# A minibinder against spore protein YkvP

This site on spore protein YkvP, from Anaerosolibacter carboniphilus, mixes nonpolar helix surfaces with loops rich in charged and polar groups. A binder has to cover the former while offering partners to the polar atoms it takes away from water. Nothing here was measured: structures and outcomes alike were computed.

Target sequence: MVLIGNGGREWKSYRKDSVQILLKPLVERGYNIAIWGKRWDHFNEELMGFKIPPHMLKGELPYEETNKVYNSARIILGLQNDHDMLTSRTFEVMGSGGFLLTVPTQSVTKMFTNNVHLCCASSPEDTVNLVNYFLKNTSARQEIALNGQREVYLKHSYKERARQILDFCSLVERN

Starting minibinder, 81 residues: QSQIKSQSAMIIVLLVKYIPNMTPSLARDIKKFNRLAEAEDDKSAKKQLKKIIKKFGLTKKQLEDMADYVDLFDFIIDDLE

Folding the sequences together gives this model.
């Protein structure tokens, strides 16, 4: 299993909840997890109530290599930070064809369907049950990943919003 | 494949969310950021982003909120400290 993202802000916003739902139960049970990103050495063990074994921390991943990691991992853990907006990581994982296990924020459930495009864990126990199931059920996992990839391709919401903003910038710049 | 190019859409959306008054100055700066990101000039694009942050007075608290969506802002905070 793989997590790609930066550490050092676990105490902030919904990020704490994502880490405690998705990462903590798997670390405490000794699952094989590769964690990529900066500042995991700043992980607040006291606040989060668990330690990350140093062997799980893989360091920085060059951006051009992220797709290879997403495609080689059976399950990708997707941290979320807020109910209102998805992380860019969500679209990168799913767009690469990765199987995303994340949390059911409003933004996730508005854009994607649980157990169709991705899977959501609502509790630490959910995380363990879903991981155990999808590590063994390759066909079900691959079907969800394919559906999620197709859905990301069809939905360009942030790219379209950015295009509209840039068009508006052109109008404002001339006036 | 450039990291800033792949994240540029979310970065632009976040800038407008946190700097809601679209002035001609902001419009020029956002368009410059987008051109640099599309050209895959990550060093210049990051420099332009820092310029926008300082010029339009984004606070550390706002940058921390933006970092919840795009990890790049965590590194921007570190560079500005």
């Amino acid at each position: 299993m793989v997590l790609i993202g930066n550490g050092g802000r676990e105490w902030k916003s919904y990020r704490k909840d994502s880490v405690q739902i998705l990462l903590k139960p798997l670390v405490e049970r000794g699952y094989n997890i590769a964690i990529w990103g900066k500042r995991w050495d700043h992980f607040n063990e006291e606040l989060m109530g668990f330690k990350i074994p140093p062997h799980m921390l893989k360091g920085e991943l060059p951006y051009e290599e992220t797709n290879k990691v997403y495609n080689s991992a059976r399950i990708i853990l997707g941290l979320q930070n807020d109910h209102d907006m998805l992380t860019s990581r969500t679209f990168e994982v799913m767009g690469s064809g990765g199987f995303l296990l994340t949390v059911p924020t409003q933004s996730v459930t508005k854009m994607f369907t649980n157990n169709v495009h991705l899977c959501c864990a609502s509790s630490p126990e959910d995380t363990v049950n879903l991981v155990n199931y999808f590590l063994k059920n390759t066909s079900a996992r691959q079907e969800i990943a394919l559906n999620g990839q197709r859905e990301v391709y069809l939905k360009h919401s942030y790219k379209e919003r950015a295009r509209q903003i840039l068009d508006f910038c052109s109008l404002v710049e001339r006036n | 494949q450039s990291q800033i190019k792949s994240q540029s859409a979310m970065i632009i959306v976040l800038l407008v969310k946190y700097i809601p008054n679209m002035t001609p100055s902001l419009a020029r700066d956002i368009k410059k950021f987008n051109r640099l990101a599309e050209a895959e000039d990550d060093k210049s694009a990051k420099k332009q982003l820092k310029k926008i942050i300082k010029k339009f007075g984004l606070t550390k608290k706002q940058l921390e909120d933006m970092a919840d969506y795009v990890d790049l802002f965590d590194f921007i905070i570190d560079d500005l400290e």

Each candidate edited the current lead, the best binder up to that point, and was compared with it.

## The target's C-terminal helix and central loop

The first candidate carried K31Y in binder helix 2, where the lysine lay against target C169, hydrogen-bonded to S170 and formed a salt bridge with E173. The edit was predicted to be harmful. No reliable placement of the binder emerged, so the cause was uncertain, though a rigid ring may have fitted poorly.

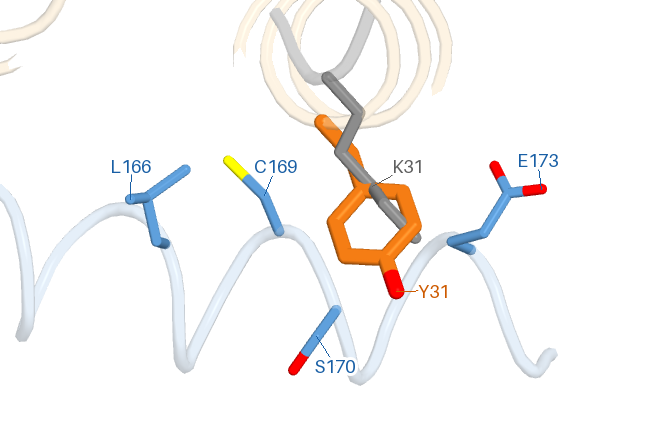
K31Y near target L166, C169, S170 and E173, with the old side chain gray, the new one orange and target residues blue. The close-ups each come from a single predicted structure, whose polar contacts are dashed; only those that persist from model to model count as bonds in the text.

The next combined M10F and I77R. The methionine, in helix 1, touched target T87, S88 and Y158, while the isoleucine, in helix 5, had no lasting contact. The pair was predicted to be harmless but no improvement, and was dropped. F10 exchanged T87 for target F91, and R77 sat near the target's positive K38 and R39. Aromatic contact and repulsion may have canceled, or neither mattered much.

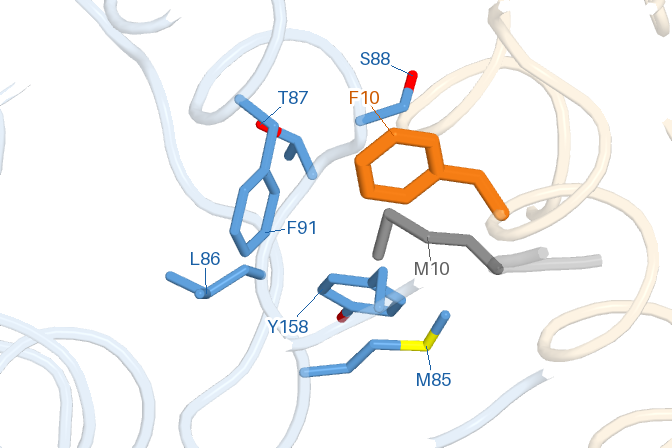
M10F among target M85, T87, S88, F91 and Y158.

I12V shortened a helix 1 residue resting on target A162, I165 and L166. It scored level with the current lead, which stayed. Valine kept A162 and I165, suggesting that the reach to L166 was dispensable.

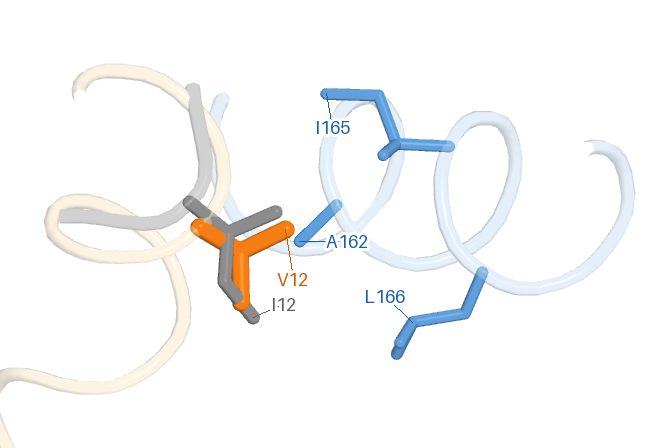
I12V beside target A162, I165 and L166.

M10K put a charge in place of the methionine that met target T87, S88 and Y158. Predicted binding hardly moved, and the edit was left behind. Lysine still lay along Y158 and formed a salt bridge with target E92, perhaps offsetting losses that included the bridge from binder D71 to target R89.

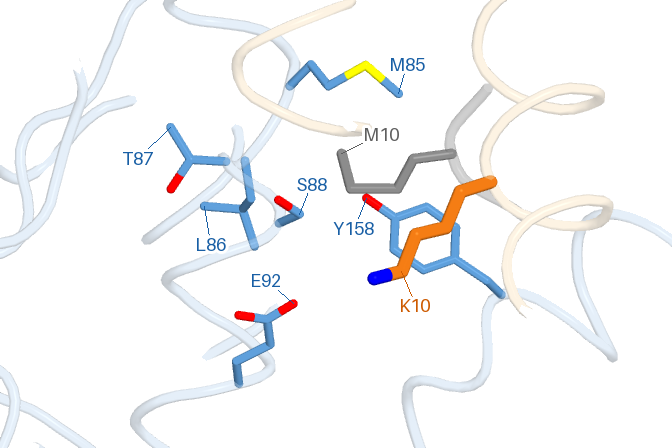
M10K with target S88, E92 and Y158.

## The flank around target K38 and Y63

S2T changed a serine near the binder's N-terminus that had no regular partner. The score was essentially unchanged, and serine remained. Threonine only grazed target Y63, probably too lightly to matter.

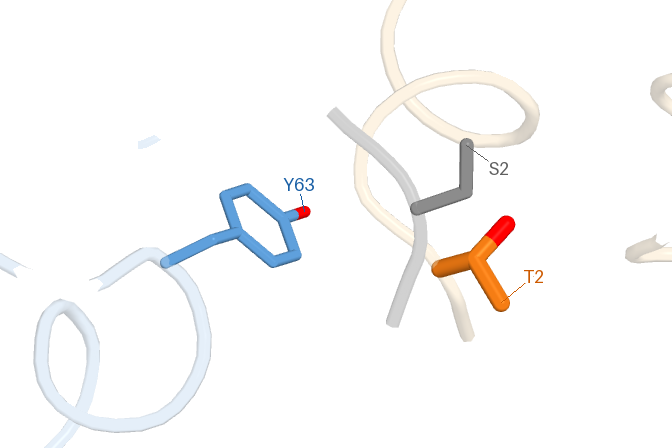
S2T near target Y63.

F75Y added a hydroxyl to a helix 5 ring that just brushed target K38. This was predicted to boost binding, and the candidate became the current lead. Tyrosine settled against K38 and hydrogen-bonded to target E60, while binder D74 gained contact with target N6. The hydroxyl plausibly anchored the ring on this polar surface.

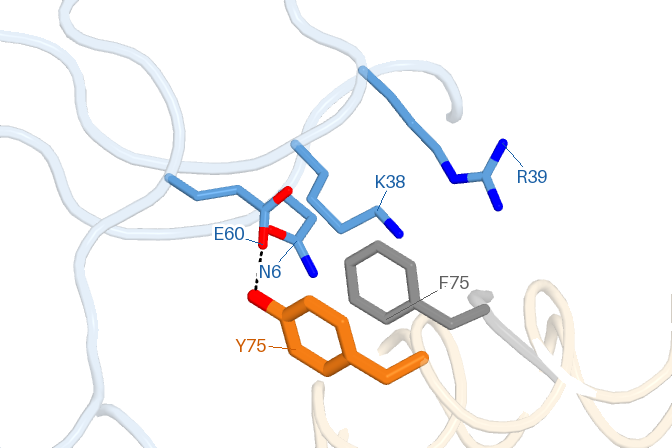
F75Y with target N6, K38, R39 and E60.

## The loop around target M85

Y69M came with D78Q. The tyrosine, in helix 4, touched target N81, D82 and M85, hydrogen-bonded to D82 and bonded through its backbone to S88. The aspartate, in helix 5, made salt bridges with target K38 and R39. The candidate scored below the current lead. M69 kept the backbone bonds but shifted to target H83, M85, L86 and T87, and Q78 offered only a hydrogen bond to K38. Losing charge pairing may have hurt, although neither edit was isolated.

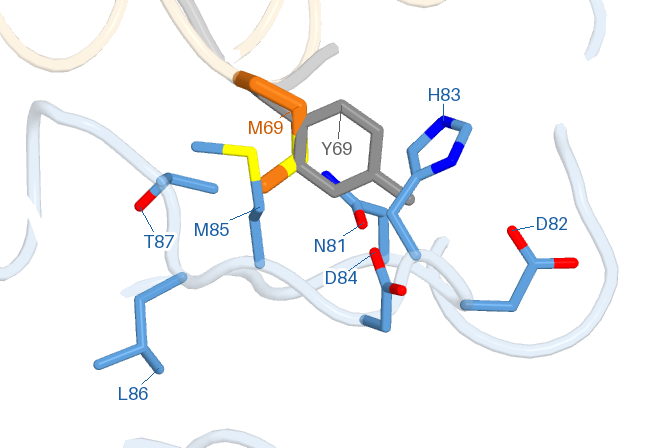
Y69M along the target loop from N81 to T87.

M10Q replaced the methionine, now nestled among target M85, T87, S88, F91 and Y158. It was inferior by the score. Glutamine retained S88 and Y158 and hydrogen-bonded to the backbone of target L86. It probably gave up nonpolar contact without the compensating salt bridge that lysine had made.

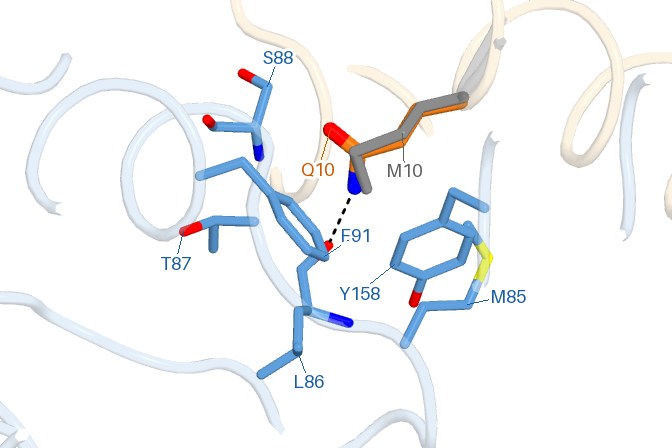
M10Q among target M85, L86, S88, F91 and Y158.

L14A and I77A trimmed a helix 1 leucine that leaned on target M85 and an isoleucine that skimmed target R9 and R39. Together they were predicted to diminish binding sharply. The complex could not be modeled with confidence. Lost cover over M85 or weakened support for the binder's own fold could have been responsible, and the two edits could not be separated.

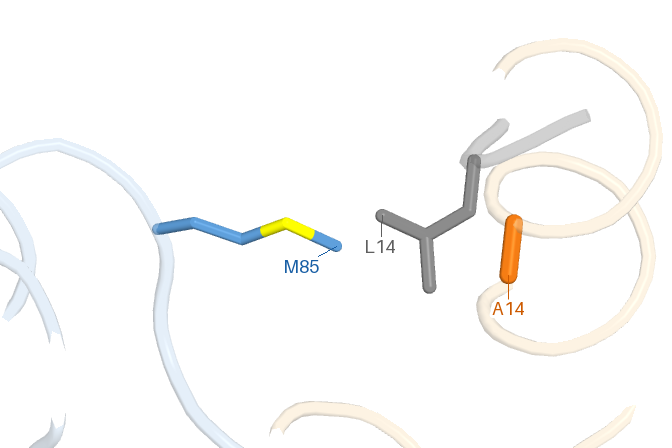
L14A opposite target M85.

## The polar patch around target Y63 and R89

Q3R lengthened a helix 1 residue whose partner was target Y63. The edit was predicted to be helpful and joined F75Y in the current lead. Arginine lay against target Y63 and N67, hydrogen-bonded to T66, Y70 and the Y63 backbone, and formed a salt bridge with E92. Its long reach and multiple hydrogen-bond donors apparently outweighed the nearby positive charge of target R89.

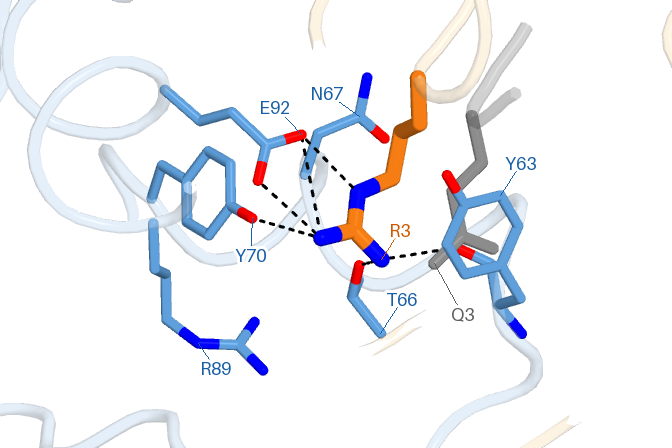
Q3R with target Y63, T66, N67, Y70, R89 and E92.

Y69Q was paired with D71E. The tyrosine contacted target D82, M85 and S88. The aspartate, in helix 5, touched target Y63 and paired with R89, close to the negative E92. This candidate was inferior by the score. Q69 kept M85 and the S88 backbone bonds but lost D82, while E71 kept R89 and reached target G5 and N6. Binder R3 lost its hydrogen bonds to target T66 and the Y63 backbone, so the pair may have disturbed that network.

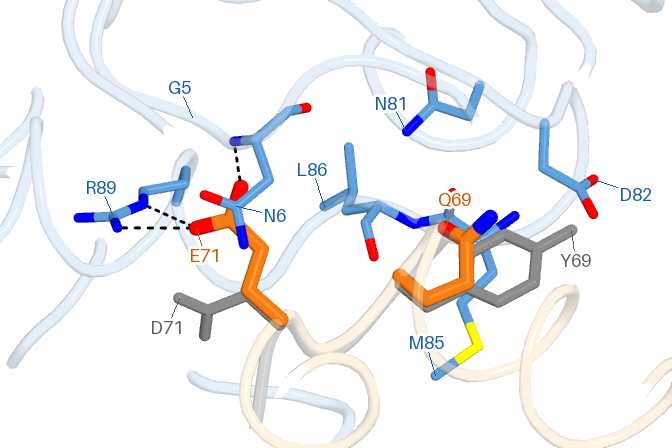
Y69Q and D71E with target G5, N6, D82, M85 and R89.

V16S and Y75W came next. The valine, in helix 1, rested on target I165, and the tyrosine now covered target K38, P62 and Y63 while hydrogen-bonding to the L61 backbone. Binding was predicted to diminish. Both replacements kept their neighbors, but tryptophan lacked the hydrogen bond and serine put a hydroxyl against a hydrocarbon side chain. Either could explain the decline.

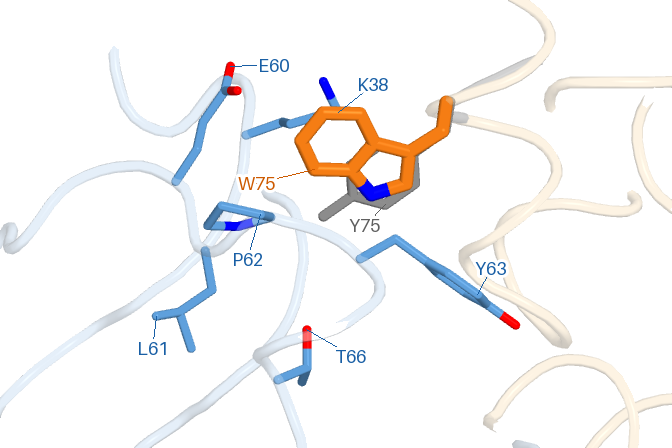
Y75W with target K38, L61, P62 and Y63.

## Contacts along target F168 to E173, with the central loop

One candidate joined K31E to D71E. The lysine engaged target C169, S170 and E173, and the aspartate met target Y63 and R89. It scored far below the current lead. E31 kept C169 and hydrogen-bonded to the side chain and backbone of S170, but faced E173 with like charge. E71 retained both partners, yet binder R3, I4 and Y75 lost contacts with target Y70, Y63 and P62, respectively. Repulsion or a loosened polar patch might have contributed.

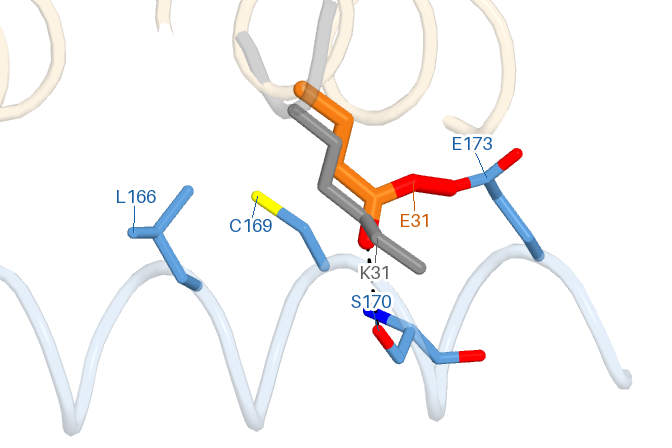
K31E beside target L166, C169, S170 and E173.

Another combined K31E with Y69V, replacing the same lysine and the tyrosine that contacted target D82, M85 and S88. It was superior by the score, and both edits entered the current lead. E31 made the same contacts as before. V69 sat against target H83 and M85 and preserved the backbone bonds to S88. Elsewhere, binder V13 reached target M85, and binder K17 and K46 formed salt bridges with target D84 and E64, respectively.

A compact residue at 69 may have let the surfaces settle together, though neither edit could be credited alone. Since K31E appeared in both this candidate and the previous one, its repulsion alone was unlikely to explain the earlier fall. Suspicion shifted to D71E, which was never tested alone.

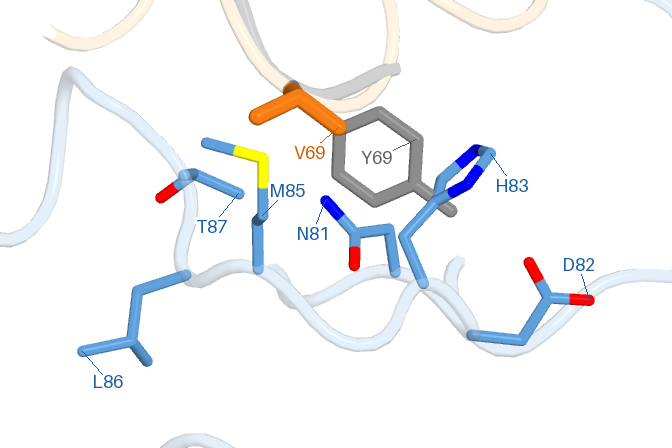
Y69V with target N81, D82, H83 and M85.

M22F altered the loop between binder helices 1 and 2, where methionine lay across target F168, C169 and V172. It was predicted to be very harmful. Phenylalanine kept those neighbors and added target I165, so the contacts did not explain the result. A rigid ring may have strained a spot suited to a flexible chain.

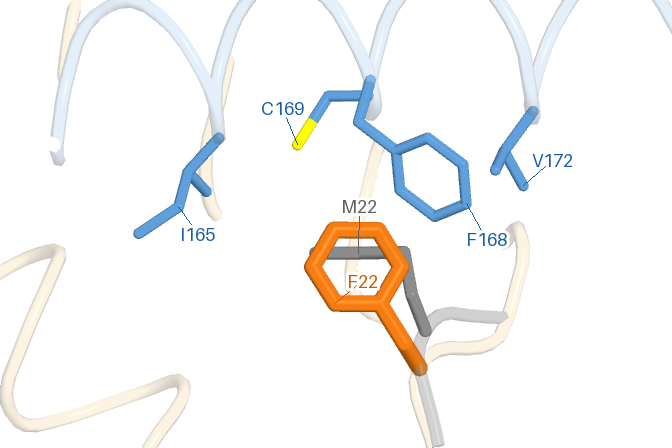
M22F against target I165, F168, C169 and V172.

## Opposite ends of the site: target Y63 and E173

R3V removed the arginine that linked target Y63, T66, N67, Y70 and E92. The candidate scored below the current lead. Valine touched only Y63, and binder I4 and Q7 also lost contacts there. As with the earlier gain over glutamine, this suggested that arginine's reach and polar bonds mattered.

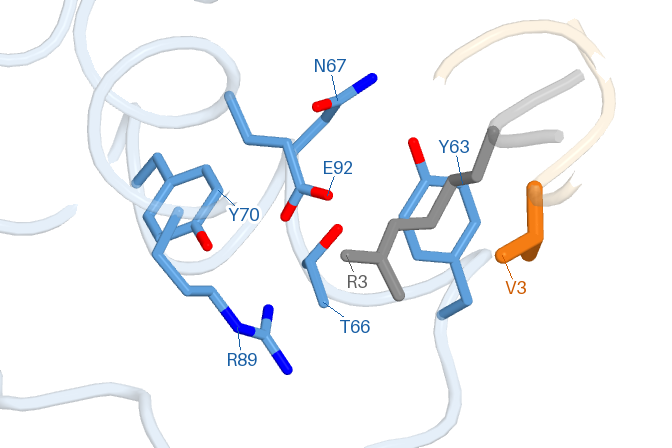
R3V with target Y63, T66, N67, Y70 and E92.

E31L replaced the glutamate that touched target C169 and bonded to S170, near the like-charged E173. It was predicted to be harmless without helping, so glutamate stayed. Leucine lay against C169 and E173, and relief of repulsion may have balanced the lost hydrogen bonds.

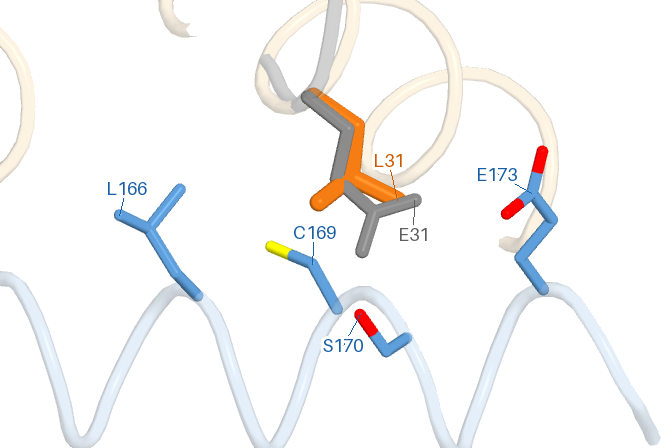
E31L beside target C169, S170 and E173.

## What the site favors

The best design carried Q3R, K31E, Y69V and F75Y. It scored far above the start, and its interface was predicted with confidence.

Final sequence: QSRIKSQSAMIIVLLVKYIPNMTPSLARDIEKFNRLAEAEDDKSAKKQLKKIIKKFGLTKKQLEDMADVVDLFDYIIDDLE

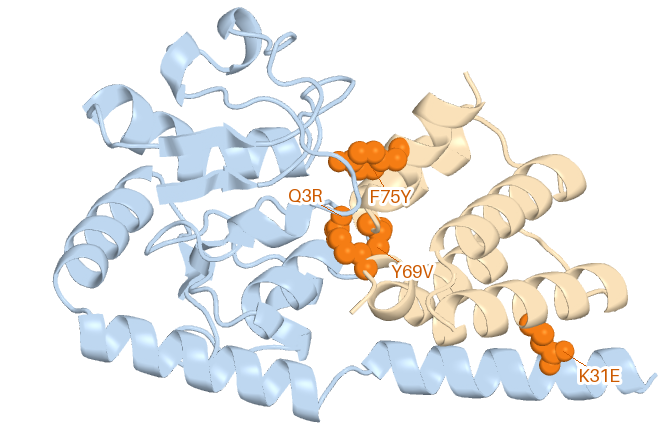
The final complex, with the target pale blue, the binder pale orange and side chains differing from the start as orange spheres.

The predictions favor arginine at binder position 3, reaching target T66, Y70 and E92, and tyrosine at 75, combining ring contact near target K38 with a hydrogen bond. These were the gains isolated by single edits. In the center, they favor valine at 69, at least alongside E31, with its backbone bonded to target S88. Binder D71, D74 and D78 supply acidic partners for target R89, R9, R39 and K38.

Nonpolar coverage comes from binder M10 and L14 at target M85, and from I12, V16 and M22 along the target's C-terminal helix. There is some latitude: position 10 tolerated lysine, position 12 valine, and position 31 either glutamate or leucine in a design where lysine had previously served.

The predictions argue against phenylalanine at 22, tyrosine at 31, glutamine at 10 and valine at 3. Judged only from paired edits, they also suggest caution with lengthening D71, neutralizing D78, trimming L14 and I77, methionine or glutamine at 69, serine at 16 and tryptophan at 75.